User: The target is the DNA mismatch repair protein MutS from an Erysipelotrichaceae bacterium, possibly a single domain: MIETIDLHQLTRKEAEFVLNFRINAMPSSVREIVVIHGYHNGIKLRGYVRNVYAHPRVIQKIASTNPGETIFQLKK

The starting antibody Fv is: VH: EVQLQQSGAELVRAGSSVKMSCKASGYTFTDYRMNWVKQRPGQGLEWIGYIHTDDGDTKYNEKFKGKTTLTVDKSSSTAYMQLRSLTSEDSAVYFCARLVVFPDGMALDYWGQGTTLTVSS VL: DIQMTQTTSSLSASLGDRVTISCRASQDVNKRLNWYQQKPDGTVKLLIYYASNLYSGVPSRFSGSGSGTDYSLTISNLEQEDIATYFCQQTRSLPWTFGGGTKLEIK

The two are predicted to dock like this:
Amino acid sequence: MIETIDLHQLTRKEAEFVLNFRINAMPSSVREIVVIHGYHNGIKLRGYVRNVYAHPRVIQKIASTNPGETIFQLKK
Amino acid sequence: EVQLQQSGAELVRAGSSVKMSCKASGYTFTDYRMNWVKQRPGQGLEWIGYIHTDDGDTKYNEKFKGKTTLTVDKSSSTAYMQLRSLTSEDSAVYFCARLVVFPDGMALDYWGQGTTLTVSS
Amino acid sequence: DIQMTQTTSSLSASLGDRVTISCRASQDVNKRLNWYQQKPDGTVKLLIYYASNLYSGVPSRFSGSGSGTDYSLTISNLEQEDIATYFCQQTRSLPWTFGGGTKLEIK
Repeated sequence: MIETIDLHQLTRKEAEFVLNFRINAMPSSVREIVVIHGYHNGIKLRGYVRNVYAHPRVIQKIASTNPGETIFQLKK
Repeated sequence: EVQLQQSGAELVRAGSSVKMSCKASGYTFTDYRMNWVKQRPGQGLEWIGYIHTDDGDTKYNEKFKGKTTLTVDKSSSTAYMQLRSLTSEDSAVYFCARLVVFPDGMALDYWGQGTTLTVSS
Repeated sequence: DIQMTQTTSSLSASLGDRVTISCRASQDVNKRLNWYQQKPDGTVKLLIYYASNLYSGVPSRFSGSGSGTDYSLTISNLEQEDIATYFCQQTRSLPWTFGGGTKLEIK
């Protein structure tokens, strides 16, 4: 099951809050998240999502063919 | 309880500048962006811009860029909006409003009472 | 810019009625859509965020629905205190924009 989290217009602090809240609430059937962060106006947010953010349930991050997105793969 | 108390009505001449205030209480001022909204009679609501109350960073509606300057004083929990080169088109009620970020959206959850600006020629 | 249209500028209804106020976006706002109530004295309150989430303290007779470009606010069991103007707002992209408002009067 795939979910989408849209971080447009958020600061890093707000994005961390949203990511933690949403992932903590996701049922075990959700195995993949499309994280929308942008790339031109969201370069700092993209770097945070790809290189800094951590959550115990996220086991892999994959750069999407869309440069404004990153894929999180989740464990059960 | 959250309150946003705005400064009183202003009557000013065209060509001048005005600075109005929005004093916040009942919450941690630096945790929420402050927004400003214009309401002309019969013309609805226009978003002017917001300011990050922690570092002073701003975003403006392009329509108001050059007309407006948003600032904050963290020590008094007060946001300010300055309007310059006033014309009759600037006569309106101006609201400050707090931005809240929810896990699945964002909204203006508390609004000030509004400041009425009248620009006379 | 995303334009928000509320085609009904004013509406008259009776106490106890159910009314629906429509809001259309010029492009998909992906449920980043809020509803506000402005009382006759000018005070503004948040009612609904994210298209359908009831803000804390708002009576349950208010509800929101919609997706994509088409959204609505429904008020059931109208009360005298519901005399107000209702505005939708999108937060999908800057600049954030409001609908023109729908003024509700009770006969």

Where do they meet?

Expert: Numbering sequentially along each chain, the site spans target loop residues H8 to T11 and helical residues K13, E14, F17, V18, F21 and R22. Every structure and outcome here is predicted, not measured.

User: Should I expect light-chain S93→T to change binding?

Expert: No, predicted binding stays about level. Either small hydroxyl side chain only grazes target Q9 from CDR-L3.

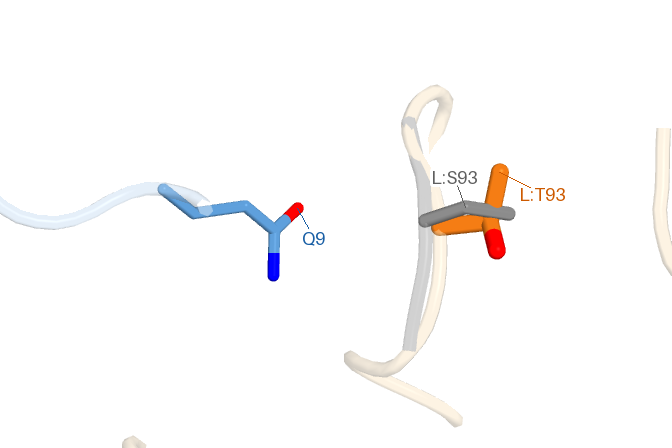
Light-chain S93→T beside Q9, with the old side chain gray, the new orange and target residues blue. These views use one predicted model apiece and draw its polar contacts as dashes; the discussion ignores those that don't recur across predictions.

User: I only have budget for improvements. Does heavy-chain F102→P qualify?

Expert: It doesn't; predicted binding falls sharply. The CDR-H3 phenylalanine merely brushes target F17 and V18, yet proline leaves no reliable pose. Its constrained backbone may distort the loop.

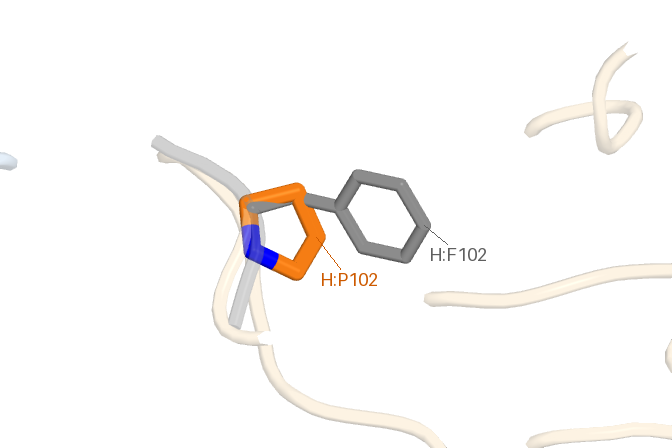
Heavy-chain F102→P, with no target residue close enough to show.

User: Is light-chain R92→S bad news?

Expert: Neither good nor bad, by prediction. This CDR-L3 position trades a salt bridge with target D6 for backbone hydrogen bonds to H8 and Q9, which need no particular side chain.

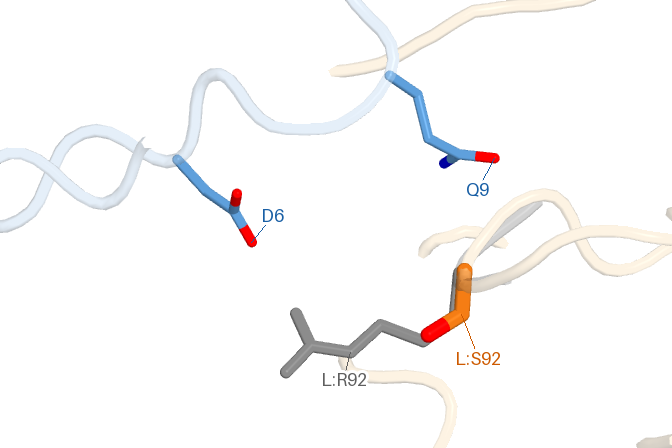
Light-chain R92→S with target D6 and Q9.

User: Does light-chain R32→N leave binding intact or change it?

Expert: It changes predicted binding for the better and becomes the parent. The CDR-L1 arginine forms a salt bridge with target D6, while asparagine makes no lasting contact, so the contacts don't explain the gain.

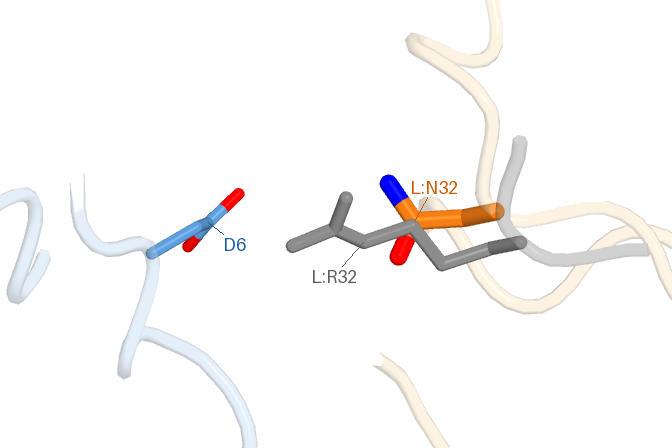
Light-chain R32→N with target D6.

User: Does heavy-chain H52→I/P103→G earn a place in my budget?

Expert: No, predicted binding is flat. In CDR-H2, isoleucine nestles against target T11, which histidine only skims. In CDR-H3, glycine gives up proline's close fit against target F17, F21 and R22, and light-chain W96 loses its packing with target Q9. Gain and loss may cancel, but neither edit is isolated.

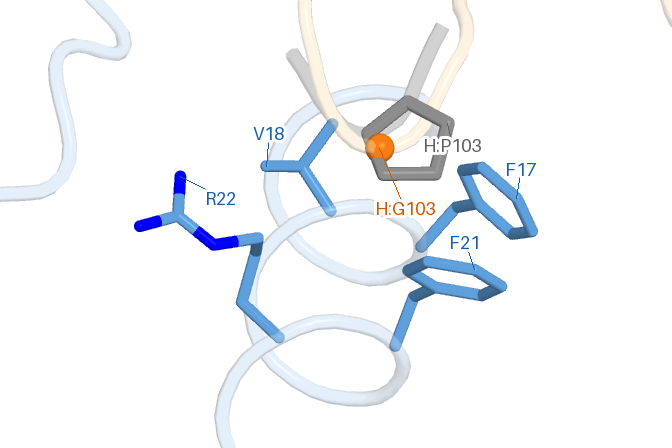
Heavy-chain P103→G with target F17, V18, F21 and R22.

User: Is heavy-chain Y32→H/H52→V bad news?

Expert: No, it's good news in the prediction, and this candidate becomes the parent. Position 32 in CDR-H1 makes no steady contact either way, while valine sits snugly against target T11. Heavy-chain R33 now also leans on T11, and light-chain L94 gains a backbone hydrogen bond to target Q9, though light-chain W96 loses its packing there. Valine plausibly suits threonine's methyl group, but the credit belongs to the pair.

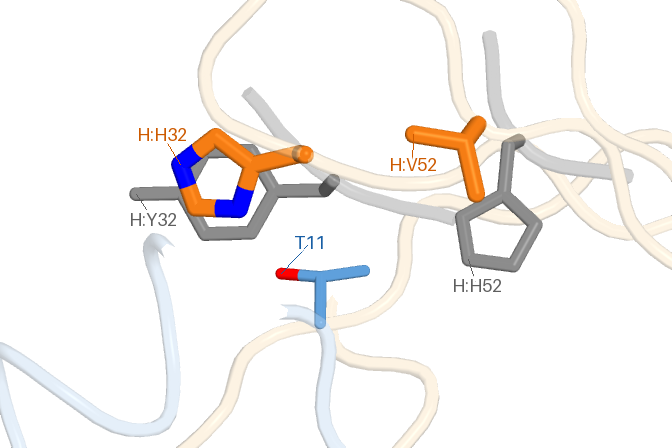
Heavy-chain Y32→H/H52→V with target T11.

User: Should I expect light-chain W96→E to change binding?

Expert: Yes, for the worse, as modelled. The CDR-L3 tryptophan hydrogen-bonds to target Q9. Glutamate, lacking the ring's NH donor, makes no stable contact, and the light-chain L94 bond to Q9 disappears too.

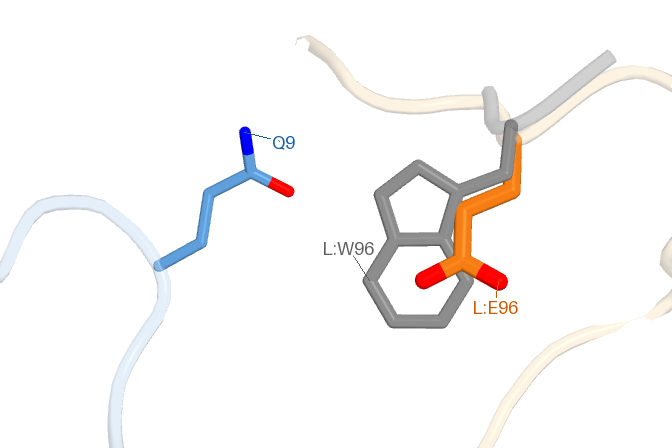
Light-chain W96→E with target Q9.

User: Does heavy-chain V52→W qualify as an improvement?

Expert: It doesn't; predicted binding drops steeply. Tryptophan still rests against target T11, but heavy-chain R33 loses its contact there and light-chain L94 loses its bond to target Q9. The large ring probably crowds its neighbors.

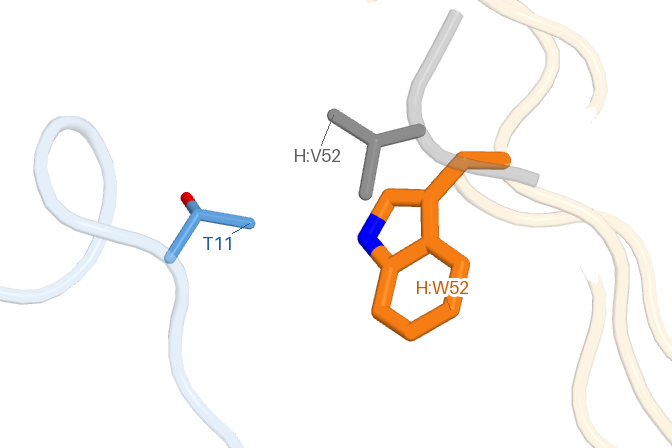
Heavy-chain V52→W with target T11.

User: Is heavy-chain D31→N/P103→S bad news?

Expert: Yes, predicted binding weakens. In CDR-H1, a salt bridge with target K13 becomes a hydrogen bond. Serine keeps only F21 from proline's contacts with target F17, F21 and R22. Heavy-chain D104 gains a salt bridge with R22, apparently too little compensation. Either edit could be responsible.

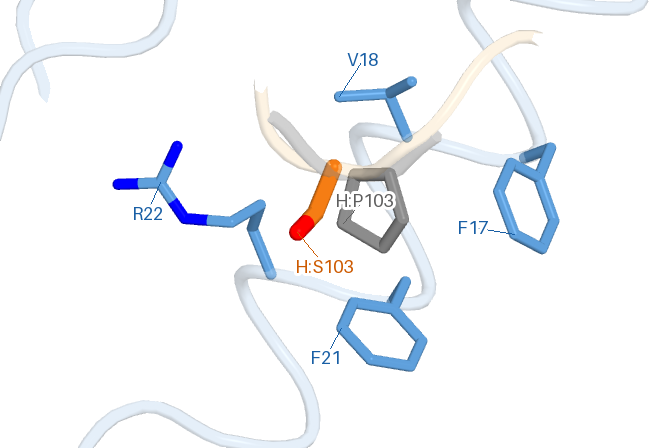
Heavy-chain P103→S with target F17, V18, F21 and R22.

User: Would light-chain T91→Q change binding?

Expert: It leaves predicted binding intact. This CDR-L3 residue hydrogen-bonds to target Q9 through its backbone, as glutamine does too.

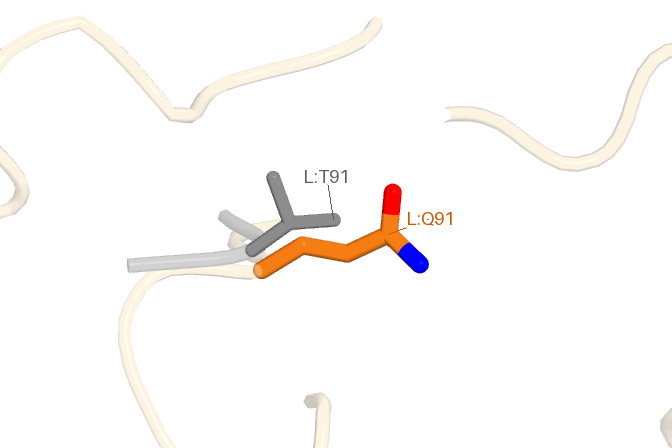
Light-chain T91→Q, with no target residue close enough to show.

User: Is light-chain T91→N worth my budget?

Expert: No, computed binding is flat. The backbone bond to target Q9 persists, and light-chain W96 regains its packing with Q9 without clear benefit.

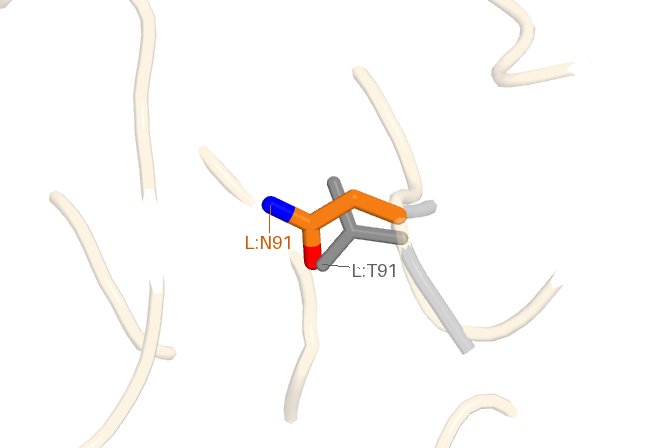
Light-chain T91→N, with no target residue close enough to show.

User: Is light-chain S93→T bad news on the current parent?

Expert: Neither good nor bad, the prediction says. As before, both residues lightly touch target Q9, so the extra methyl seems to add little.

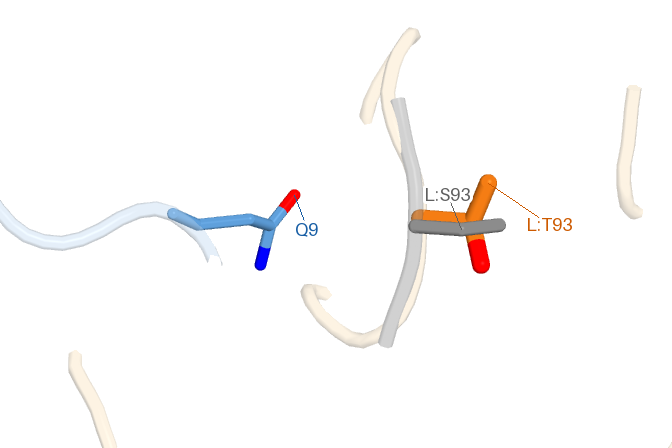
Light-chain S93→T with target Q9.

User: What should I expect from heavy-chain R33→G?

Expert: A large change for the worse in predicted binding. This CDR-H1 arginine hydrogen-bonds to the backbone of target Q9, lies against T11 and forms a salt bridge with E14. With glycine, no dependable pose emerges, suggesting that arginine anchors the antibody across loop and helix.

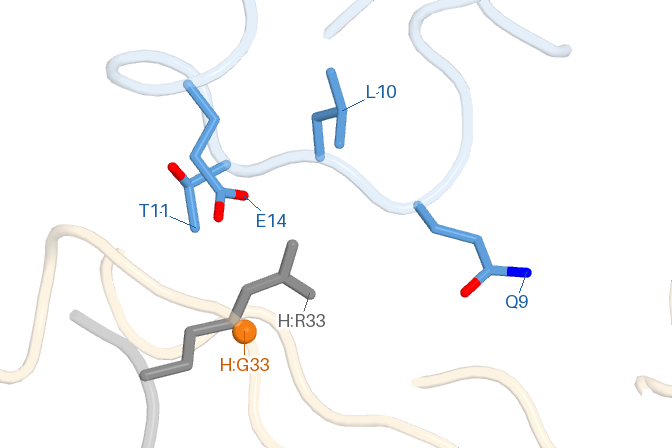
Heavy-chain R33→G with target Q9, L10, T11 and E14.

User: Does heavy-chain D104→Y qualify for my budget?

Expert: It qualifies; predicted binding rises, making it the parent. The CDR-H3 aspartate has no steady contact, whereas tyrosine lies against target R22. An aromatic face can complement arginine's flat, charged end and long stem, which may explain the gain.

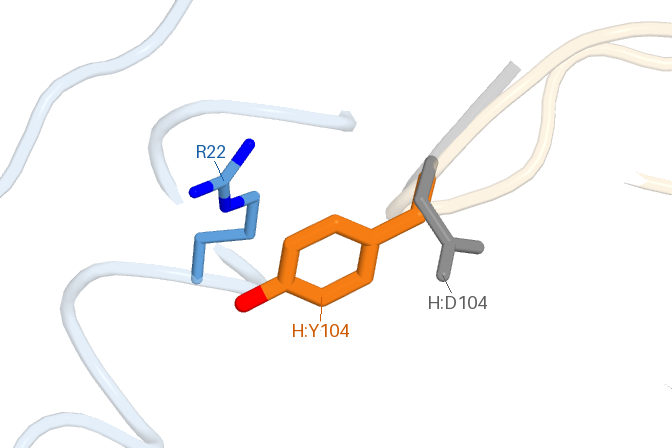
Heavy-chain D104→Y with target R22.

User: Is heavy-chain P103→N bad news?

Expert: Yes, predicted binding is far worse. Proline fits against target F17 and F21. Asparagine keeps F21 and adds a backbone hydrogen bond to R22, but loses F17. Proline's nonpolar ring and rigidity probably suit this aromatic patch better.

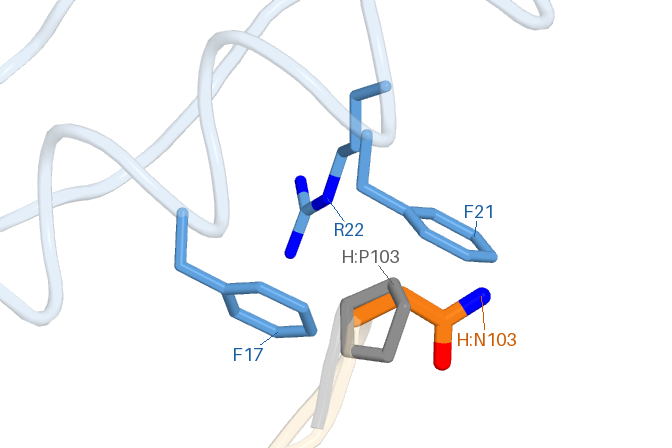
Heavy-chain P103→N with target F17, F21 and R22.

User: Which design is best overall?

Expert: The one carrying light-chain R32→N and heavy-chain Y32→H/H52→V/D104→Y. Its modelled interface is confident, and its predicted binding is far better than the start's: VH: EVQLQQSGAELVRAGSSVKMSCKASGYTFTDHRMNWVKQRPGQGLEWIGYIVTDDGDTKYNEKFKGKTTLTVDKSSSTAYMQLRSLTSEDSAVYFCARLVVFPYGMALDYWGQGTTLTVSS VL: DIQMTQTTSSLSASLGDRVTISCRASQDVNKNLNWYQQKPDGTVKLLIYYASNLYSGVPSRFSGSGSGTDYSLTISNLEQEDIATYFCQQTRSLPWTFGGGTKLEIK

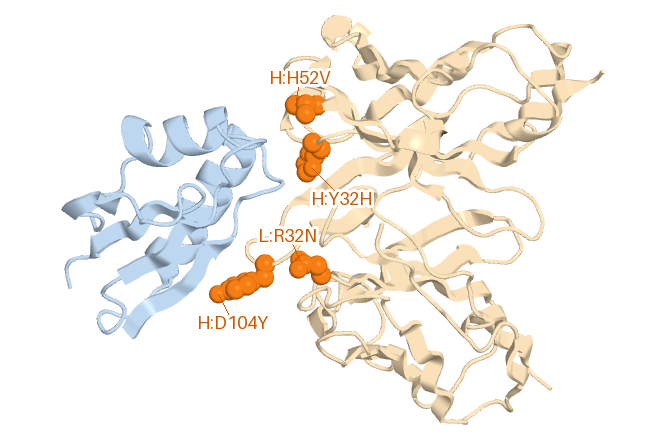
The final complex, with the target pale blue, the binder pale orange and changed side chains as orange spheres.

User: What does this target want from a binder?

Expert: The predictions favor heavy-chain R33 reaching target Q9 and E14, and light-chain W96 hydrogen-bonding to Q9. On the heavy chain, they also favor a compact nonpolar residue at 52 against target T11, proline at 103 against F17 and F21, and tyrosine at 104 against R22. Heavy-chain V101 covers target L10 and E14 but is untested, and heavy-chain D31 pairs with K13, though its value is never isolated.

Light-chain 91 and 92 bond to the target loop through their backbones and, like 93, tolerate the polar substitutions tried. Salt bridges to target D6 appear dispensable, with asparagine preferred at light-chain 32.

The predictions argue against glutamate at light-chain 96 and, on the heavy chain, against glycine at 33, tryptophan at 52, proline at 102 and asparagine at 103.